# Side-chain edits in a nanobody against a Pseudomonas DUF2513 domain-containing protein

Target, a DUF2513 domain-containing protein from Pseudomonas: MKRDWELVREILLDIEALDKGHHFFPHRIENHSSDSVSYHLHLLEQAGLVECADHRPLSGELVRIGKALTLTGHDLLDLIRDENLWVLKKAFLTEHLGGITIDALKTTMALYPSDSGASFNVSRHAQNDAVFN

Starting nanobody (VHH), numbered sequentially along the chain: QVQLQESGGGLVQAGGSLRLSCAASGSTSGIQIMGWYRQAPGKQRELVAHSSNDGWTRYADSVKGRFTISRDNAKNTVYLQMNSLKPEDTAVYYCNAIALVTPNTLEDYWGQGTQVTVSS

Structure prediction before any mutation:
Amino acid sequence: MKRDWELVREILLDIEALDKGHHFFPHRIENHSSDSVSYHLHLLEQAGLVECADHRPLSGELVRIGKALTLTGHDLLDLIRDENLWVLKKAFLTEHLGGITIDALKTTMALYPSDSGASFNVSRHAQNDAVFN
Amino acid sequence: QVQLQESGGGLVQAGGSLRLSCAASGSTSGIQIMGWYRQAPGKQRELVAHSSNDGWTRYADSVKGRFTISRDNAKNTVYLQMNSLKPEDTAVYYCNAIALVTPNTLEDYWGQGTQVTVSS
């Protein structure tokens, strides 16, 4: 299965919104298969972004259940949470880097130029003076 | 441990209605999801509906618009209102609970099942 960054963003948002004592189950996302959601949960856990628990259903393979975001998971979500900026950053990364990676999101979000004044304009101005460091 | 007790199954004419109930007892504080599965003869057990402890619900496509899952948290009881029943709804209906057994592991608990038979 290929990475789906819209699905990643949706999972992170849904896990952040959990009340105490609640867990994120793959069936919660109706427009994606449970296999696809479980695959993305597995990737996010491997990357240290979410904490998971395991469920083995009666007739299926082990399923990852989302418990909480890690600190690193919160930091990543904060880079992609704003829908308007996210649309612009996806287009930029896809066009100029051929795809999206966590490292590219961390680095390129800090350096993204604002052609329309709708994105990282403050960051770009302060970037010339190393504002993010 | 979680114990589940189902009730409300029976024989009904096509187009009729039934309401299933499932009461949970024992270590109920760890329950994340309660719901219903069904198994027709010669078929695999399939999901009918889930209700999470935060109010999220999910239905099998075959029952959407006809079945409604609901919860009474004070009684640790989940209900399945089954309307516009069809002969293909004939099955044993099992209550299911998914609960934490450790901080990192969830397990299924099952009722004994209740027969629903829809005659044409």
């Amino acid at each position: 299965m290929k990475r789906d960054w819209e699905l990643v963003r949706e999972i992170l948002l849904d896990i952040e919104a959990l009340d105490k004592g609640h867990h994120f189950f793959p069936h919660r996302i109706e427009n994606h298969s449970s296999d696809s959601v479980s695959y993305h949960l597995h990737l996010l856990e491997q990357a240290g972004l979410v904490e998971c628990a395991d469920h083995r259903p009666l007739s299926g393979e082990l399923v990852r259940i989302g418990k909480a975001l890690t600190l690193t998971g919160h930091d990543l979500l904060d880079l992609i949470r704003d829908e308007n900026l996210w649309v612009l950053k996806k287009a930029f990364l896809t066009e100029h880097l051929g795809g999206i990676t966590i490292d590219a999101l961390k680095t390129t979000m800090a350096l993204y130029p604002s052609d329309s004044g709708a994105s990282f304009n403050v960051s770009r101005h302060a970037q010339n003076d190393a504002v993010f460091n | 441990q979680v114990q589940l007790q189902e009730s409300g199954g029976g024989l009904v004419q096509a187009g009729g209605s039934l309401r299933l109930s499932c009461a949970a007892s024992g270590s109920t504080s760890g329950i994340q999801i309660m719901g219903w599965y069904r198994q027709a003869p010669g078929k695999q057990r399939e999901l009918v509906a889930h209700s999470s402890n935060d109010g999220w619900t999910r239905y099998a496509d075959s029952v959407k618009g006809r079945f409604t899952i609901s919860r009474d948290n004070a009684k640790n009881t989940v209900y399945l209102q089954m309307n516009s029943l069809k002969p293909e709804d004939t099955a044993v209906y099992y209550c299911n609970a998914i609960a934490l057994v450790t901080p990192n592991t969830l397990e299924d608990y099952w009722g004994q099942g209740t027969q629903v038979t829809v005659s044409s």

All structures and binding effects described here come from computation rather than measurement.

## 1. Ile98Phe

Ile98Phe, in the nanobody's CDR3, is predicted to be deleterious. In the parent, which is the starting design, Ile98 lies against target Phe25 and His55. The edited nanobody cannot be placed reliably on the target, perhaps because a rigid aromatic ring is too bulky between these two target rings.

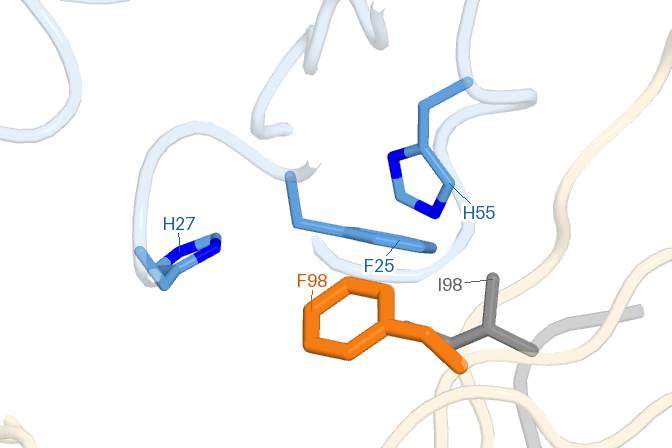
Ile98Phe beside target Phe25, His27 and His55, with the old side chain in gray, the new one in orange and target residues in blue. In every panel, a dashed line is a polar contact in that particular model; the discussion ignores those that don't recur across predictions.

## 2. Ile98Leu

Ile98Leu is also predicted to bind worse than the parent. Leucine matches isoleucine in size and hydrophobicity, yet no dependable binding geometry emerges. The contact with target Phe25 and His55 therefore seems to depend on shape, including isoleucine's branch close to the backbone. Ile98 stays.

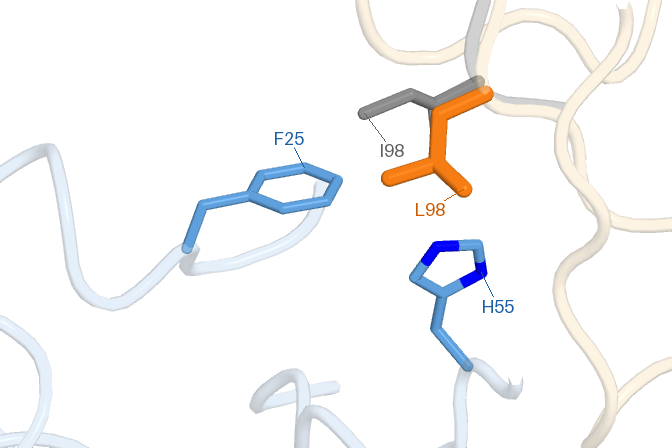
Ile98Leu with target Phe25 and His55.

## 3. Trp56His

With Trp56His in CDR2, the modelled interface deteriorates. The parent's tryptophan rests against target His27 and Arg28, offering a broad aromatic face of the kind that suits histidine and arginine. The smaller, more polar imidazole probably covers them less well, although the variant's placement is too uncertain to show this.

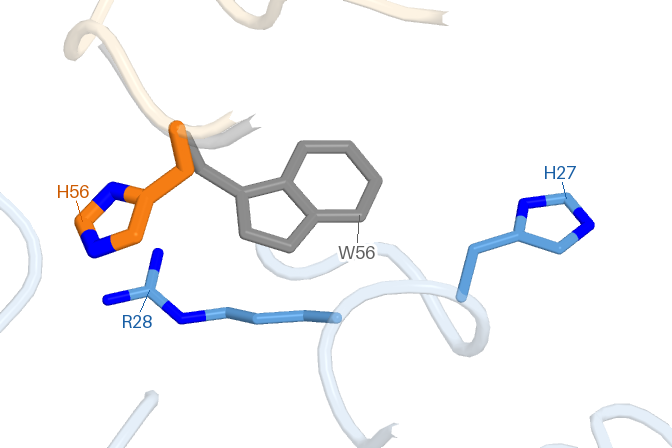
Trp56His, superposed on the parent's pose, with target His27 and Arg28.

## 4. Ile33Leu + Thr105Asn

Ile33Leu + Thr105Asn is predicted to be damaging. In the parent, Ile33 of CDR1 contacts target Phe25, while Thr105 of CDR3 only grazes target Ala53 and Asp54. Both edits remove a β-branched side chain, which could alter packing or loop shape. The complex is poorly defined, and neither edit can be singled out.

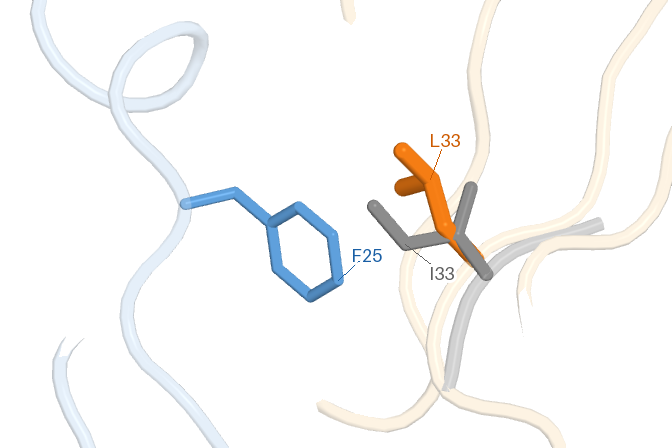
Ile33Leu next to target Phe25.

## 5. Asn53Ser + Asp54Tyr

The CDR2 pair Asn53Ser + Asp54Tyr is predicted to bind worse. Both original residues touch target His22. Asn53 also hydrogen-bonds to the backbone of target Gly21, and nanobody Asp54 forms a salt bridge with target Arg28. Tyrosine cannot supply that charge and serine has less reach, so either may contribute to the lack of a settled binding mode.

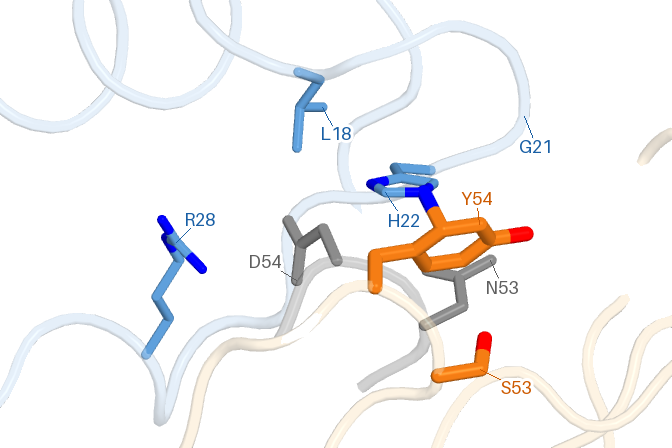
Asn53Ser + Asp54Tyr among target Leu18, Gly21, His22 and Arg28.

## 6. Gln32Asn + Ile33Leu

The modelled interface improves with Gln32Asn + Ile33Leu in CDR1, and this design becomes the parent. The shorter Asn32 keeps glutamine's hydrogen bonds to the target's Gly21 and His23 backbone and His23 side chain. It still lies against target Phe25, as does Leu33, but no longer packs against His23.

Contacts also shift elsewhere. Nanobody Lys64 gains a salt bridge with target Glu30. Nanobody Leu106 trades packing against target Ala53 and His55 for His23 and adds a backbone hydrogen bond with target Arg56, while nanobody Pro103 loses its backbone bond to target Lys67. The benefit may come from this reseating and cannot be assigned to one edit. Leu33 is evidently acceptable here, which casts suspicion on Thr105Asn in design 4.

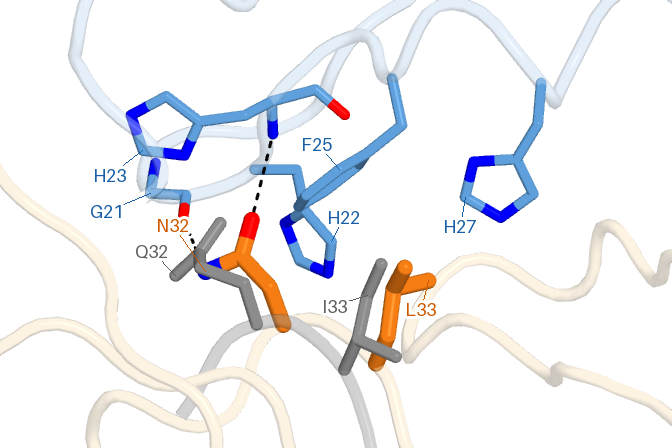
Gln32Asn + Ile33Leu with target Gly21, His22, His23, Phe25 and His27.

## 7. Asp54Asn + Leu106Phe

Asp54Asn + Leu106Phe is predicted to be strongly deleterious. Asparagine preserves the shape of nanobody Asp54 but removes the charge that pairs with target Arg28. In CDR3, Leu106 fits against target His23 and Ile65, while its backbone bonds to target Asp54 and Arg56. A phenyl ring could crowd that pairing, but without a trustworthy model of the complex the two effects remain inseparable.

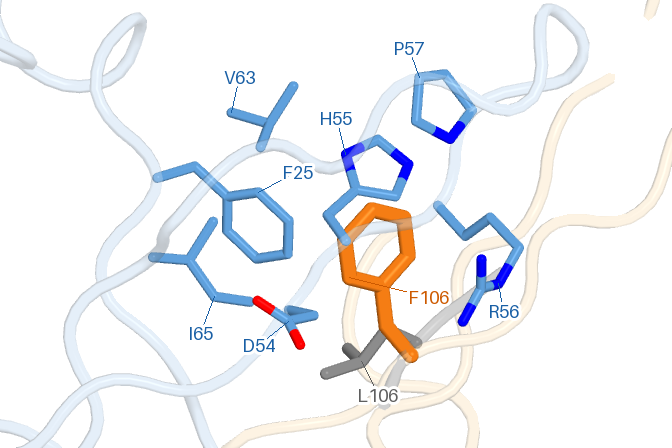
Leu106Phe, overlaid on the parent's pose, near target Phe25, Asp54, His55, Arg56 and Ile65.

## 8. Ile98His + Thr105Glu

Ile98His + Thr105Glu is predicted to bind far worse. Histidine puts a polar ring where isoleucine meets target Phe25 and His55. Glutamate brings negative charge to a position that lightly brushes target Asp54 and Arg56. The nanobody's location becomes uncertain, as with the earlier replacements of Ile98, though the glutamate may share responsibility.

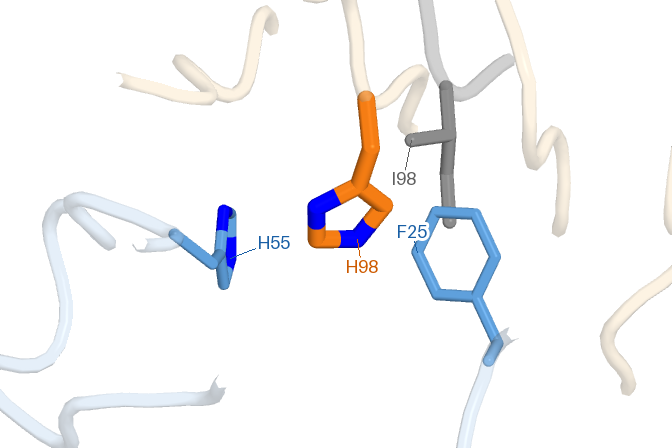
Ile98His with target Phe25 and His55.

## 9. Asp54Gly + Asp108Trp

The modelled interface deteriorates sharply with Asp54Gly + Asp108Trp. Glycine removes the side chain that touches target His22 and pairs with Arg28. Tryptophan replaces a small CDR3 carboxylate, which hydrogen-bonds to and rests against target His55, with a bulky ring. Either loss could explain why no convincing complex is found.

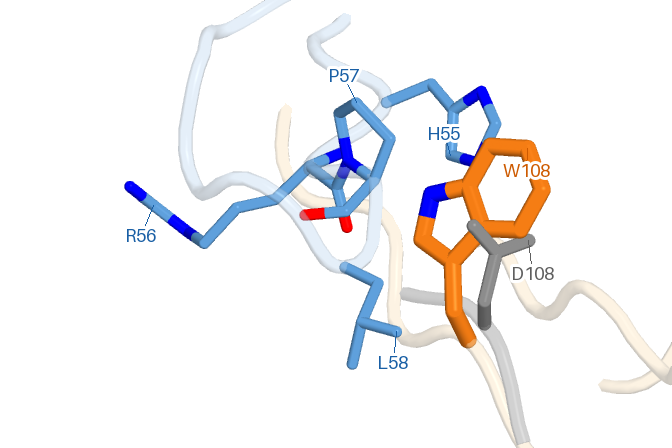
Asp108Trp, superposed on the parent's pose, near target His55, Arg56, Pro57 and Leu58.

## 10. Asp54Gln

Asp54Gln alone is predicted to be severely damaging. Glutamine can still form hydrogen bonds, but it is longer and neutral, and the variant has no well-defined position on the target. This edit isolates nanobody position 54 and suggests that a short acid facing target Arg28 is an anchor. Its loss may also account for much of the damage in designs 5, 7 and 9.

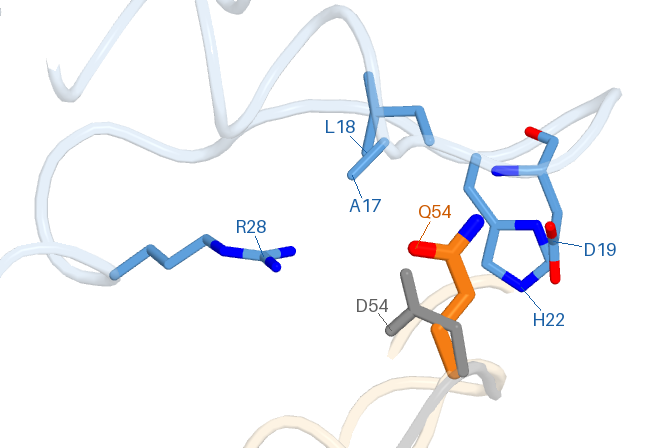
Asp54Gln, overlaid on the parent's pose, with target Leu18, Asp19, His22 and Arg28.

## 11. Pro103Glu

Pro103Glu in CDR3 is predicted to be beneficial and is carried forward. Both proline and glutamate make only marginal contact with target Lys67, so the contacts do not explain the gain. Attraction between the new carboxylate and the lysine is plausible, as is a loop relieved of proline's backbone constraint.

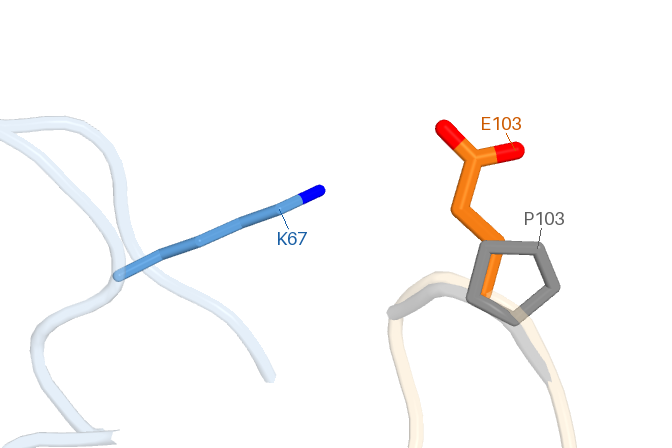
Pro103Glu near target Lys67.

## 12. Glu103Gln + Leu106Trp

Glu103Gln + Leu106Trp is predicted to bind much worse than the new parent, and its docking is unresolved. Glutamine neutralizes the charge near target Lys67. Tryptophan greatly enlarges the side chain against target His23 and Ile65, possibly disturbing the backbone bonds to target Asp54 and Arg56. This echoes design 7, but neither design tests an aromatic residue at 106 alone.

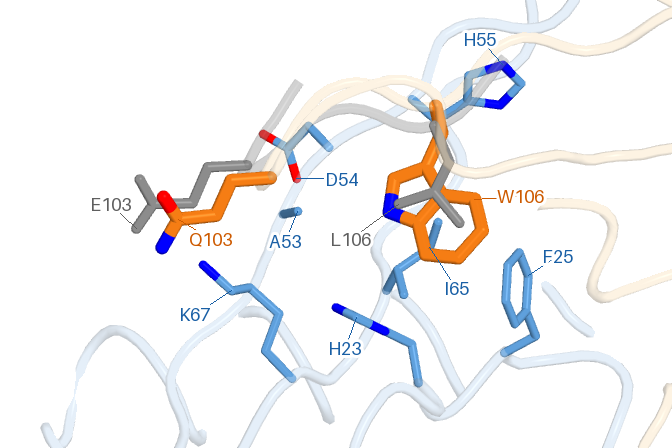
Glu103Gln + Leu106Trp with target His23, Phe25, Asp54, His55, Ile65 and Lys67.

## 13. Leu33Ile + Asn53Ser

Leu33Ile + Asn53Ser is predicted to be deleterious. The restored Ile33 contacts target Phe25 just as leucine does. Ser53 forms a hydrogen bond to target His22 in place of asparagine's packing against it. That bond may be a poor exchange, since an exposed hydroxyl can bond equally well to water and covers little of the ring.

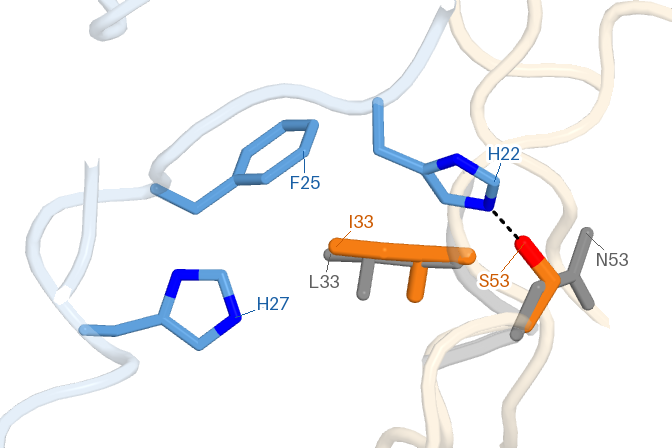
Leu33Ile + Asn53Ser with target His22, Phe25 and His27.

## 14. Asn104Gly + Glu107Asp

With Asn104Gly + Glu107Asp in CDR3, the modelled interface deteriorates greatly. The parent's Asn104 pairs backbone to backbone with target Asp54 and hydrogen-bonds to target Lys67, whereas Glu107 only skims target His55 and Arg56. Glycine removes the amide and may loosen the loop. It is the likelier cause, but the paired edits and an unreliable placement leave this open.

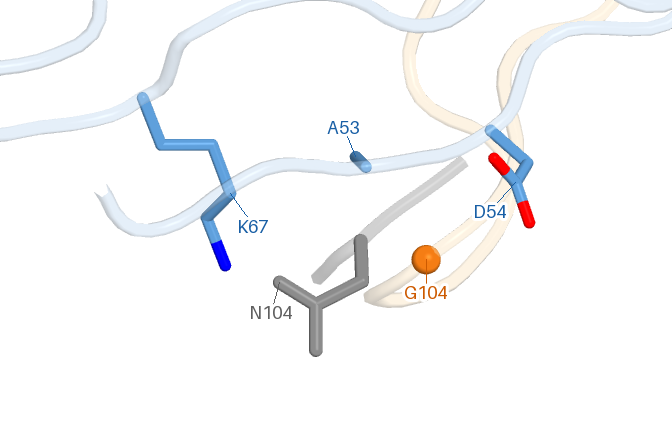
Asn104Gly with target Ala53, Asp54 and Lys67.

## 15. Leu33Ile + Asn53Met

Leu33Ile + Asn53Met is predicted to be advantageous and becomes the parent. Ile33 maintains the contact with target Phe25, and Met53, like asparagine, lies against target His22. Because design 13 differs only in having serine at 53, methionine is the favored residue of the two. Its long, flexible, nonpolar chain probably covers the histidine ring more fully. The separate effect of Leu33Ile is unknown.

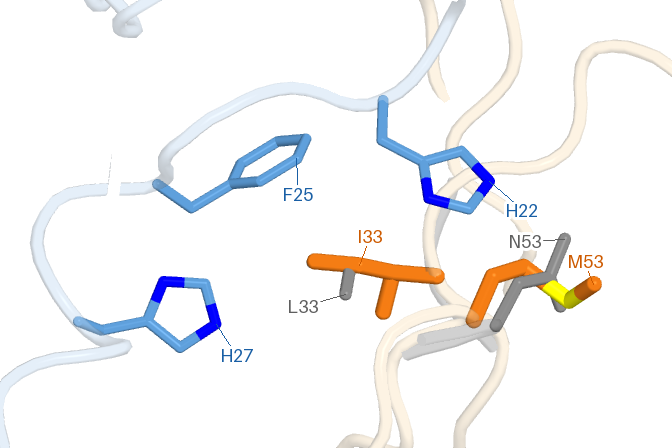
Leu33Ile + Asn53Met with target His22, Phe25 and His27.

## 16. Asp54Gln + Val101Ala

Asp54Gln + Val101Ala is predicted to be highly damaging, and no credible bound arrangement results. Val101 in CDR3 has no persistent target contact, whereas nanobody Asp54 still forms the salt bridge with target Arg28. Given design 10, losing the aspartate is probably sufficient, even with Met53 beside it.

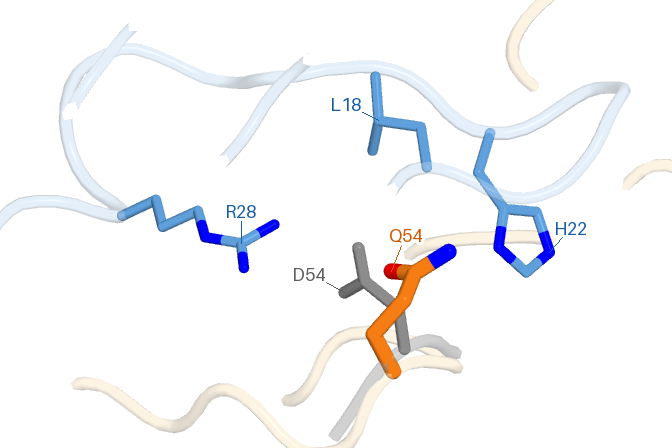
Asp54Gln, superposed on the parent's pose, with target Leu18, His22 and Arg28.

## 17. Arg58Gln + Asp108Trp

Arg58Gln + Asp108Trp is predicted to bind far worse, so the parent is retained. Arg58 in CDR2 hydrogen-bonds to the backbone of target His27 and Arg28 and lies along those residues and Glu30. Glutamine has less reach, fewer donors and no charge. Tryptophan also displaces the Asp108 carboxylate from target His55. The binding mode is indeterminate, and either edit could be responsible.

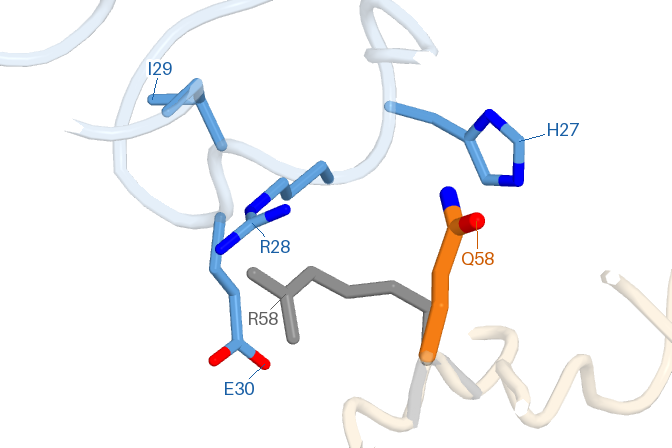
Arg58Gln, overlaid on the parent's pose, with target His27, Arg28, Ile29 and Glu30.

## The final design and what the target favors

The best design overall is design 15: QVQLQESGGGLVQAGGSLRLSCAASGSTSGINIMGWYRQAPGKQRELVAHSSMDGWTRYADSVKGRFTISRDNAKNTVYLQMNSLKPEDTAVYYCNAIALVTENTLEDYWGQGTQVTVSS

It differs from the start by Gln32Asn + Asn53Met + Pro103Glu, position 33 having returned to isoleucine. It is predicted to bind far better than the starting nanobody, with moderate confidence in the modelled interface.

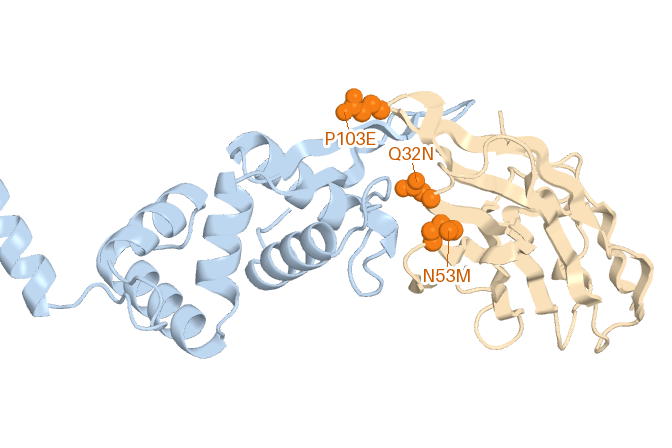
The final complex, with the target in pale blue, the nanobody in pale orange and side chains that differ from the start as orange spheres.

The predictions favor close coverage of the target's exposed rings. Target Phe25 is met by nanobody Asn32, Ile33, Trp56 and Ile98. Position 98 prefers isoleucine even to leucine, position 56 prefers tryptophan to histidine, and position 33 accepts isoleucine or leucine. Methionine at 53 suits target His22, and Leu100 rests against target His23.

Polar contacts surround this packing. The best supported is nanobody Asp54 with target Arg28, since every design replacing that aspartate is predicted to bind worse. A small amide at 32 bonds to target Gly21 and His23, while nanobody His50 and Arg58 engage target His27. In CDR3, Asn104 and Leu106 pair with the backbone of target Asp54 and Arg56, Asp108 bonds to target His55, and Glu103 forms a salt bridge with target Lys67 in the final model.

The predictions argue most directly against neutralizing nanobody Asp54, reshaping Ile98 or shrinking Trp56, and against serine at 53. On the weaker evidence of paired edits, they also disfavor aromatic bulk at 106 or 108, glycine at 104 and the loss of Arg58.